# Substitutions in an antibody Fv against an HPt domain-containing protein

The target was an HPt domain-containing protein from Oscillospiraceae.

Target sequence: MDSDALLAALPQTGVAVSEALNRFMGNQELYLSFLLRLPQAMELPAIRQALQQQQADVFYTKIHNLKGLSGNLSLLPIAQLSQQLLEEYREHGLNHPQRLESILQQIDAAAAPLIQLLKQYGAVFPQGGPL

Starting Fv, heavy chain (HC) and light chain (LC): VH: DVQLQESGPSLVKPSQTLSLTCSVTGDSVTSGNWSWIRKFPGNRLEYMGYVIGETFNYYNPSLKSRISITRDTSKNQYYLDLNSVTTEDTATYYCANELKDYWGQGTLVTVSA VL: DIVLTQSPATLSVTPGNSVSLSCRASQSVYKALHWYQQKSHESPRLLIKAGNIRESGIPSRFSGSGSGTDFTLSINSVETEDFGMYFCQQIYDTPFTFGGGTKLEIK

Co-folded model of the target and the binder:
């Protein structure tokens, strides 16, 4: 795997690489290892399933984890949208499911260039493939 | 084939807002990183900002609150608005997706009284 | 902002000879540096990404080397179609700054 090429392409997907590497004490290999697990770790299908099944506690736990994950990896577009998702949940719970799904669709769109890039480098995906 | 095409005025007066449109065919503006870059007389390039997804944007701090980059997914277009222009904003403006090496042909905008 | 200094500003060469263009960054950008070519009245064209990876469709006479703060674009046996401007761009940290360019012209 050409980790230098991956690292060089990440900023153009909205990833704040310099900020993240600071947090990882300059350990590029460790940082990239977490990124390559990102498509599976986001658990977007499970978030949608919890919304569809009105499982509020599961939904909250997973979107809170998504915000933490995106913040720790400095995925700026996803982190911003995950915060909006949390704010909508804290204000209205699952009472506005169409609004929650709209924000999830925005997360899909914001993540797409990053996910496509990670796929080229052998990232781990959930069963059922990407997106 | 993906094509990007800039359109808008070629002449803008100082203090006005410069508004440009990038029309994209062959790819969706809802996916990817879509940017504006300008080239000044004398061949200096400046990265202005970008949008990713539907709502995330980044603006070069040198442009501060003068810049806005937005999009219309139904028209598959994204836009540059640069407020309060001066003659120093005279440049060739490019829309681009650099990750995929897609560039418009550029449009020269002159700011002059 | 990360400053990229390109040298020389102008490079005159007879076709068939080889040249090297320099880009020096004000701080380490690791390998997050791209090289573009821009001919008169054309859009920029990506030649080399990530310091040394030649883009698809770019002739093998173009190569990139370096990391950290010192980068080189090499053109082995310059052809008449190669004359024009060459820019480096760092994509390590925003804003994604460009170098001032090197003009490659016929001697």
């Amino acid at each position: 795997m050409d980790s230098d090429a991956l690292l060089a392409a990440l900023p153009q997907t909205g990833v704040a690489v310099s900020e993240a590497l600071n947090r990882f004490m300059g350990n590029q290999e460790l940082y990239l290892s977490f990124l390559l697990r990102l498509p599976q770790a986001m658990e977007l299908p499970a978030i949608r399933q919890a919304l569809q099944q009105q499982q509020a506690d599961v939904f909250y736990t997973k979107i809170h984890n998504l915000k933490g994950l995106s913040g720790n990896l400095s995925l700026l577009p996803i982190a911003q949208l995950s915060q909006q998702l949390l704010e909508e949940y804290r204000e209205h719970g699952l009472n506005h499911p169409q609004r929650l799904e709209s924000i999830l669709q925005q997360i899909d769109a914001a993540a797409a260039p990053l996910i496509q890039l990670l796929k080229q480098y052998g990232a781990v995906f959930p069963q059922g493939g990407p997106l | 084939d993906v094509q990007l095409q800039e359109s808008g005025p070629s002449l803008v007066k100082p203090s006005q807002t410069l508004s440009l449109t990038c029309s994209v065919t062959g790819d969706s503006v809802t996916s990817g990183n879509w940017s504006w870059i300008r080239k000044f007389p004398g061949n200096r390039l400046e990265y202005m900002g970008y949008v990713i997804g539907e709502t995330f944007n980044y603006y070069n701090p040198s442009l501060k609150s003068r810049i806005s980059i937005t999009r219309d997914t139904s028209k598959n277009q994204y836009y540059l608005d640069l407020n309060s222009v001066t003659t120093e904003d005279t440049a060739t403006y490019y829309c681009a997706n650099e990750l995929k090496d897609y560039w418009g042909q550029g449009t020269l905008v002159t700011v002059s009284a | 902002d990360i400053v990229l200094t390109q040298s020389p500003a102008t490079l005159s060469v007879t076709p068939g000879n080889s040249v090297s263009l320099s880009c020096r960054a004000s701080q380490s950008v690791y390998k997050a540096l791209h090289w573009y070519q821009q001919k008169s009245h054309e859009s920029p064209r990506l030649l080399i990404k990530a310091g040394n990876i030649r883009e698809s469709g770019i002739p093998s006479r173009f190569s990139g080397s370096g990391s950290g703060t010192d980068f080189t674009l090499s053109i082995n046996s310059v052809e008449t179609e190669d004359f024009g401007m060459y820019f480096c761009q760092q994509i390590y940290d925003t804003p994604f700054t460009f170098g001032g360019g090197t003009k490659l012209e016929i001697k």

All structures and binding effects were predicted by computation rather than measured.

## CDR-L1 and CDR-H1

With valine in place of LC Ala32 in CDR-L1 (each chain numbered sequentially), computed binding went up sharply. Alanine had rested against target Ala8, whereas the branched valine also reached target Leu7, probably filling this hydrophobic patch more completely. Nearby, LC Ile91 gained contact with target Pro11, and LC Tyr92 formed a backbone-to-backbone hydrogen bond with target Ser18. This mutant became the running best.

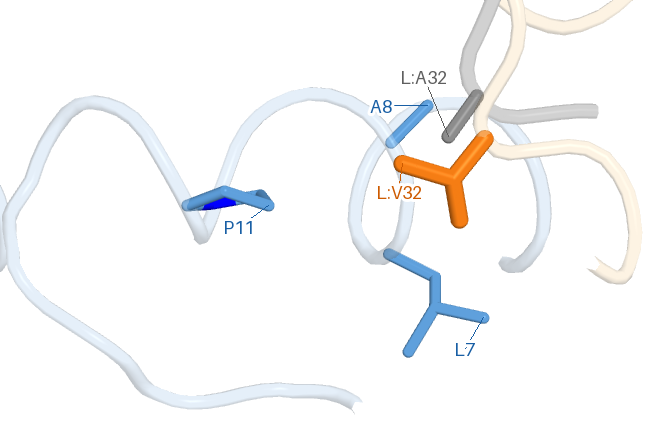
Valine (orange) in place of LC Ala32 (gray), beside target Leu7, Ala8 and Pro11 (blue). These views use one predicted model apiece and draw its polar contacts as dashes; a bond that most other predictions lack is treated as absent in the text.

Tyrosine in place of HC Asn33 in CDR-H1 left computed binding about the same. The ring still lay against target Gln12 but lacked asparagine's hydrogen bond to that residue's backbone. HC Glu54 gained contact with target Ala109, while HC Ile52 lost target Ala110 and LC Ile91 lost target Gln12. The hydrogen bond appeared dispensable, and the running best was unchanged.

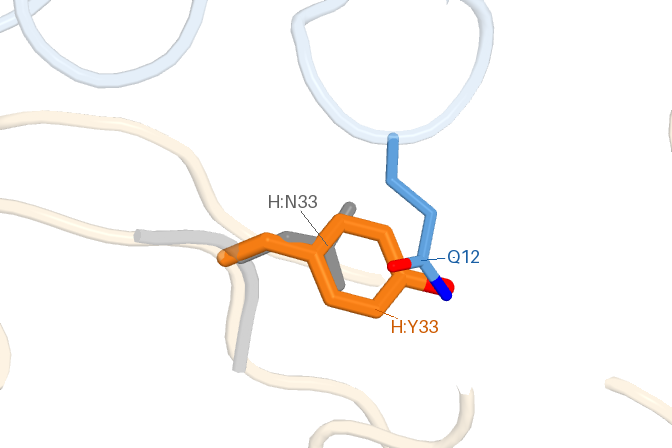
Tyrosine in place of HC Asn33, next to target Gln12.

## CDR-H2 and the surrounding loops

The next mutant carried histidine in place of HC Glu54, valine in place of HC Thr55, leucine in place of LC Ile91 and asparagine in place of LC Tyr92. Computed binding went down steeply, and it was discarded. The original HC residues had only grazed the target, whereas the CDR-L3 pair had covered target Pro11, Gln12, Val17 and Ser18. Disturbing that pair was a plausible cause, but no reliable bound structure emerged.

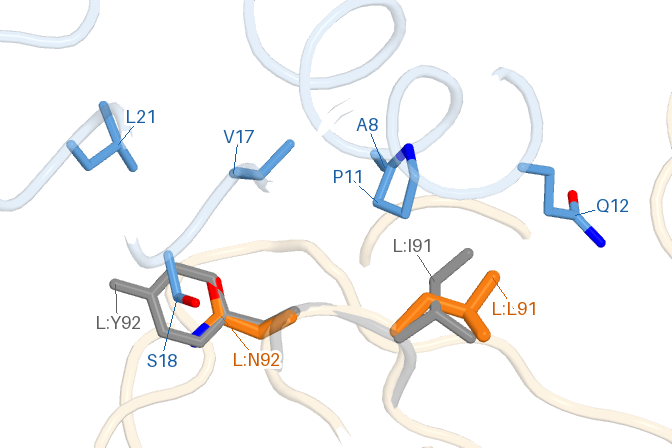
Leucine and asparagine in place of LC Ile91 and Tyr92, overlaid on the earlier pose near target Pro11, Val17 and Ser18.

Computed binding went down with tyrosine in place of HC Ile52 in CDR-H2. Tyrosine kept isoleucine's contacts with target Thr13 and Ala110, hydrogen-bonded to their backbones and reached target Pro77. Meanwhile, HC Asn33 lost its hydrogen bond to target Gln12, and LC Ile91 lost its packing there. The HC Tyr33 mutant had tolerated similar losses, so the contacts did not readily explain the decline. The running best kept isoleucine.

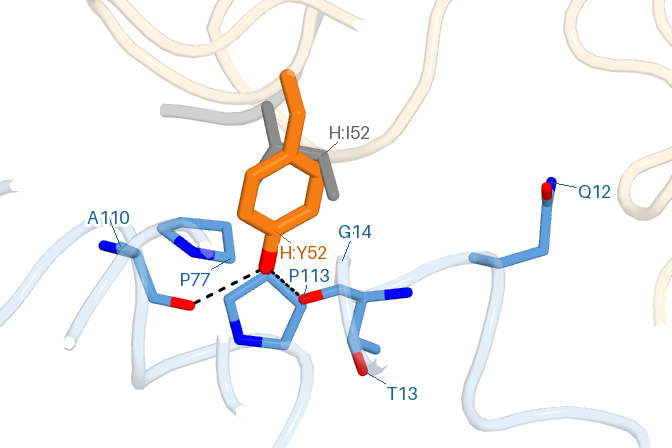
Tyrosine in place of HC Ile52, among target Thr13, Pro77 and Ala110.

Glutamine in place of HC Asn33, methionine in place of both HC Phe56 and LC His34, and tryptophan in place of LC Val32 together sent computed binding far down. The mutant could not be placed reliably on the target and was dropped. Tryptophan may have been too bulky beside target Leu7 and Ala8, or target Leu76 and Pro77 may have needed the phenylalanine ring.

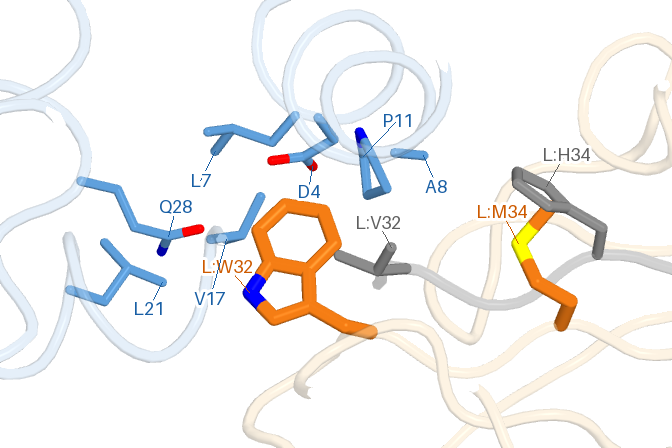
Tryptophan and methionine in place of LC Val32 and His34, near target Leu7, Ala8 and Pro11.

## CDR-H3 and the surrounding loops

With threonine in place of HC Ser31, leucine in place of HC Glu98, glycine in place of LC Val32 and serine in place of LC Asn52, computed binding went down. In CDR-H3, nonpolar leucine could not reproduce glutamate's hydrogen bond to target Gln12. Glycine lost target Leu7 and only brushed Ala8. LC Ile91 shifted from target Pro11 and Gln12 to Ala8, and LC Tyr30 left target Leu21. These losses probably outweighed the threonine's new contact with target Ala112, while LC position 52 had no stable contact either way. The mutant was set aside.

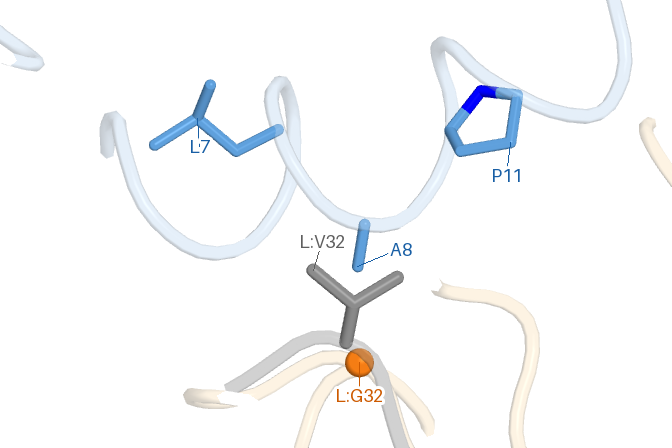
Glycine in place of LC Val32, beside target Leu7, Ala8 and Pro11.

Another mutant combined tryptophan in place of HC Tyr50, proline in place of HC Leu99, leucine in place of LC His34 and asparagine in place of LC Asp93. Computed binding fell sharply, and none was retained. HC Leu99 had lain against target Gln12, and LC Asp93 had hydrogen-bonded to target Ser18. Proline restricts the backbone and might have distorted CDR-H3, although there was no dependable model of the complex to show this.

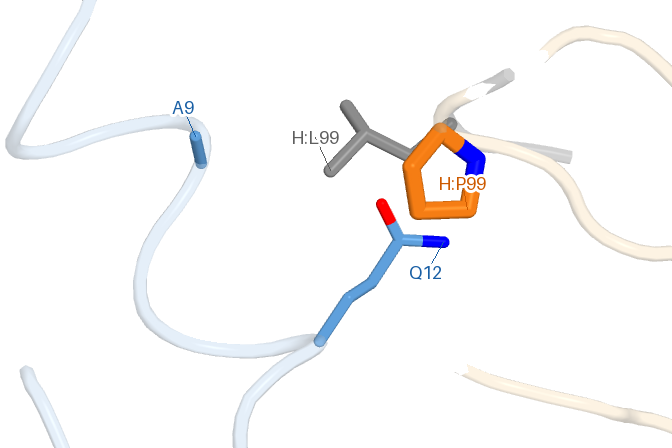
Proline in place of HC Leu99, overlaid on the earlier pose near target Ala9 and Gln12.

## CDR-H2 with CDR-L3 and CDR-L1

Computed binding went far down with tryptophan in place of HC Thr55, isoleucine in place of HC Phe56, threonine in place of LC Ile91 and glutamine in place of LC Tyr92. The bound arrangement was uncertain, and the mutant was discarded. More polar CDR-L3 side chains probably suited target Pro11 and Val17 poorly, but the aromatic ring facing target Leu76 and Pro77 had also been removed.

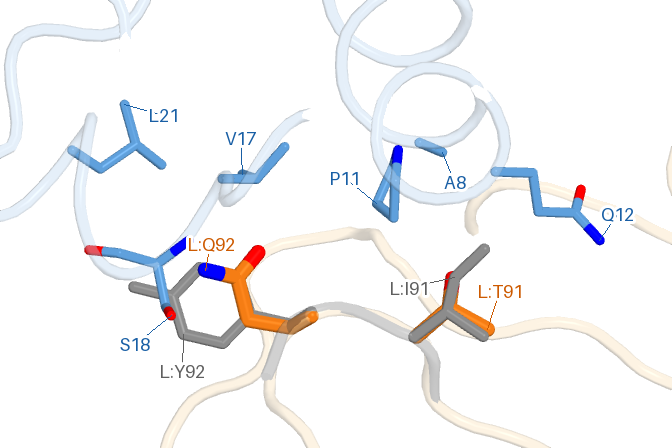
Threonine and glutamine in place of LC Ile91 and Tyr92, overlaid on the earlier pose near target Pro11, Val17 and Ser18.

When valine in place of HC Thr55 and lysine in place of HC Asn57 accompanied glycine in place of both LC Tyr30 and LC Val32, computed binding dropped steeply. No clear binding orientation was found, and the running best stood. The original HC residues had contributed little contact. The glycines were therefore the likelier cause, since they removed the side chains facing target Leu21, Leu7 and Ala8 and may have loosened CDR-L1.

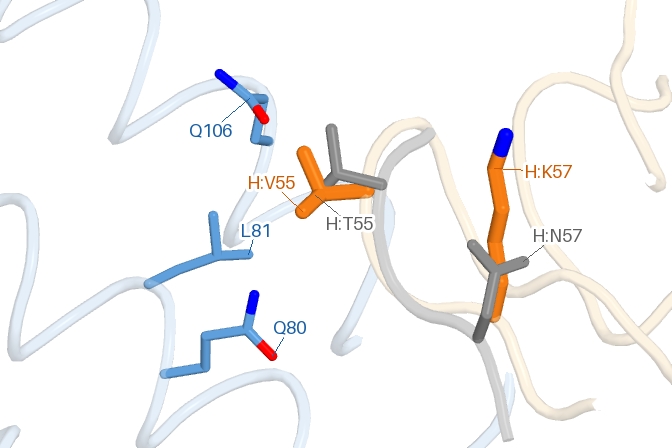
Valine and lysine in place of HC Thr55 and Asn57, near target Gln80, Leu81 and Gln106.

Threonine in place of HC Ser31, tyrosine in place of HC Ile52, arginine in place of LC Tyr30 and tryptophan in place of LC Phe96 were tested together. Computed binding went up, and this mutant became the running best. Arginine, with its long aliphatic stem and polar tip, kept the contact with target Leu21, added target Leu7, and hydrogen-bonded to target Gln28 and the Gly26 backbone. HC Tyr52 again bonded to the backbones of target Thr13 and Ala110. Tryptophan covered target Pro11 as phenylalanine had, and threonine made no lasting contact.

Elsewhere, LC Tyr92 gained target Leu21 and LC Ile91 lost target Gln12, while the hydrogen bonds from HC Asn33 to target Gln12 and from LC Asp93 to target Ser18 disappeared. Because HC Tyr52 alone had lowered computed binding, the gain presumably depended on its companions, perhaps arginine, although none of them was tested singly.

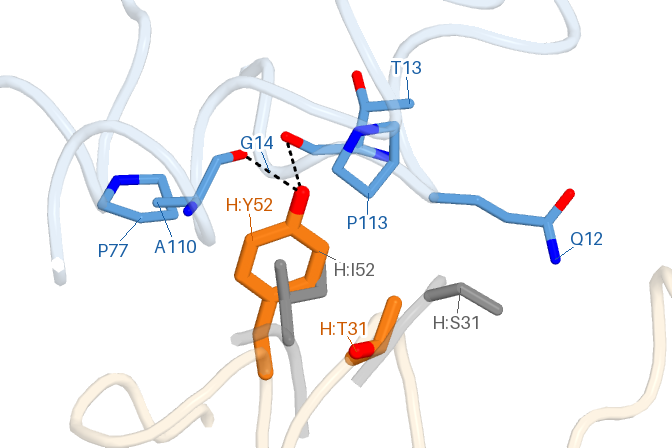
Tyrosine and threonine in place of HC Ile52 and Ser31, near target Thr13, Pro77, Ala110 and Pro113.

## CDR-L2 and CDR-L3

Glutamate in place of LC Ala50, leucine in place of LC Ile91, threonine in place of LC Tyr92 and asparagine in place of LC Asp93 drove computed binding far down. The mutant gave no trustworthy complex and was dropped. Threonine was probably too short to span target Val17, Ser18 and Leu21 as tyrosine had. Glutamate would also have brought a charge near the nonpolar target Ala5 and Ala8.

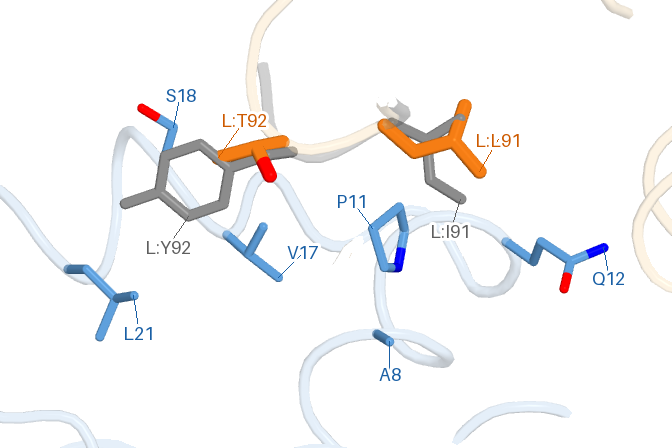
Leucine and threonine in place of LC Ile91 and Tyr92, overlaid on the earlier pose near target Pro11, Val17 and Leu21.

With only tyrosine in place of LC Asp93, computed binding went down, so aspartate stayed. Both side chains touched target Ser18, and LC Tyr92 gained a backbone hydrogen bond to it. However, LC Arg30 and LC Val32 both lost target Leu7, suggesting that the large ring indirectly disturbed CDR-L1 packing.

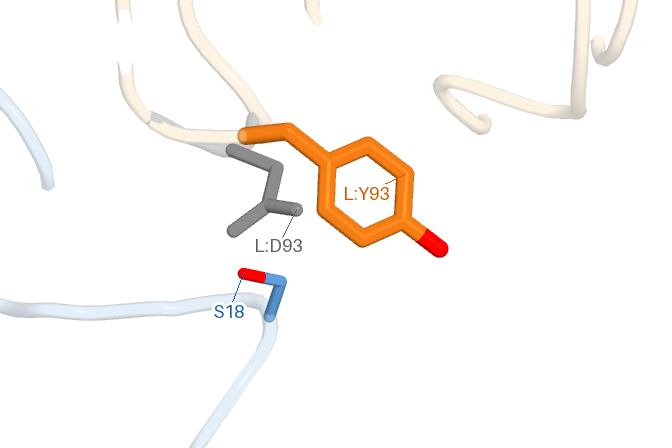
Tyrosine in place of LC Asp93, beside target Ser18.

Computed binding held roughly steady with alanine in place of LC Gly51 in CDR-L2, and the substitution was not kept. Neither residue consistently touched the target. HC Phe56 gained target Gln80, and LC Arg30 lost target Leu7, a loss that seemed tolerable while LC Val32 still reached that leucine.

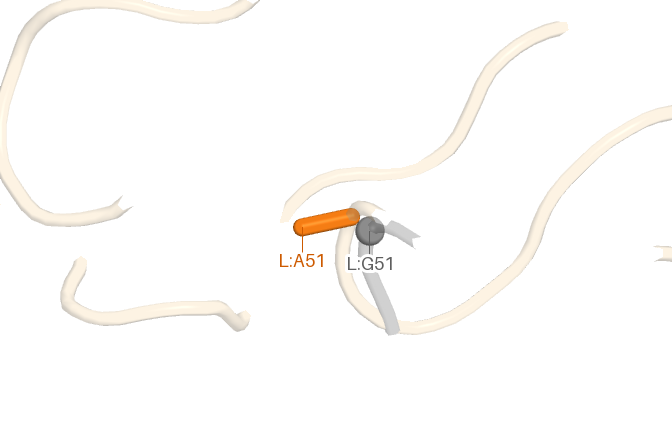
Alanine in place of LC Gly51, with no target residue close enough to be drawn.

Glutamate in place of LC Asp93 made no appreciable difference to computed binding. The longer acidic side chain kept the contact with target Ser18 and restored a hydrogen bond to it. Such bonds compete with water and may bring little net benefit. The running best retained aspartate.

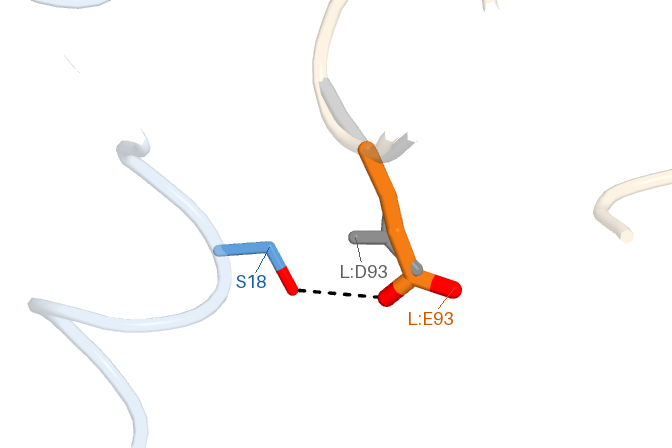
Glutamate in place of LC Asp93, beside target Ser18.

## CDR-H1

With phenylalanine in place of HC Gly32, computed binding went down sharply. Glycine had only skimmed target Pro113, whereas the ring lay against target Gln12 and Gly14. The added contacts did not explain the drop, though the bulk may have strained the loop or shifted the Fv on the target. Glycine was kept.

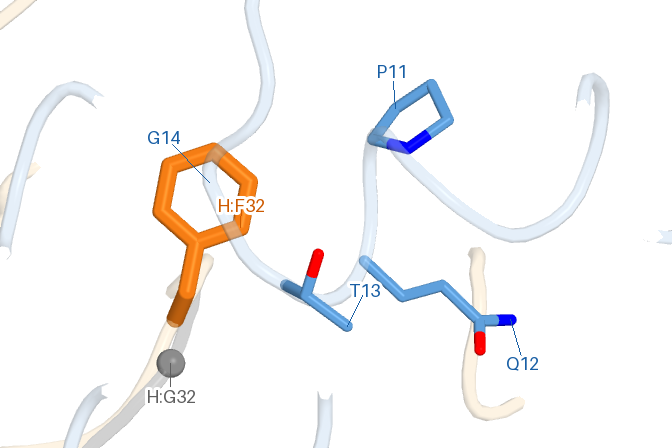
Phenylalanine in place of HC Gly32, with the earlier binder overlaid on the new pose near target Gln12 and Gly14.

## The whole interface

The best design overall carried HC Thr31, HC Tyr52, LC Arg30, LC Val32 and LC Trp96. Its computed binding was far above that of the starting Fv, and its interface was predicted with confidence.

Final Fv: VH: DVQLQESGPSLVKPSQTLSLTCSVTGDSVTTGNWSWIRKFPGNRLEYMGYVYGETFNYYNPSLKSRISITRDTSKNQYYLDLNSVTTEDTATYYCANELKDYWGQGTLVTVSA VL: DIVLTQSPATLSVTPGNSVSLSCRASQSVRKVLHWYQQKSHESPRLLIKAGNIRESGIPSRFSGSGSGTDFTLSINSVETEDFGMYFCQQIYDTPWTFGGGTKLEIK

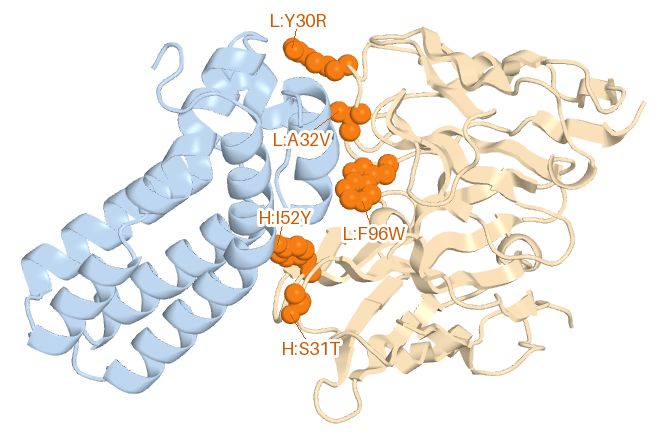
The final complex, with the target in pale blue, the binder in pale orange and side chains that differ from the start as orange spheres.

The predictions favored close nonpolar packing over target Leu7, Ala8, Pro11, Val17 and Leu21. The clearest preference was for a small, branched hydrophobic residue, valine, at LC position 32. Combined substitutions gave less direct support for isoleucine at LC 91, aromatic rings at LC 92 and 96, and a long side chain with a hydrogen-bonding tip at LC 30. Either acidic residue suited LC 93. On the HC side, the favored design placed Phe56 against target Leu76 and Pro77, and HC Leu99 against target Gln12. HC Tyr52 bonded to the target backbone but was favored only as part of a combination.

The predictions disfavored the bulky aromatics tried at HC 32 and LC 93, along with every combination that put glycine or tryptophan at LC 32, replaced LC Ile91 and Tyr92, removed HC Phe56 or put proline at HC 99. Additional hydrogen bonds did not reliably raise computed binding.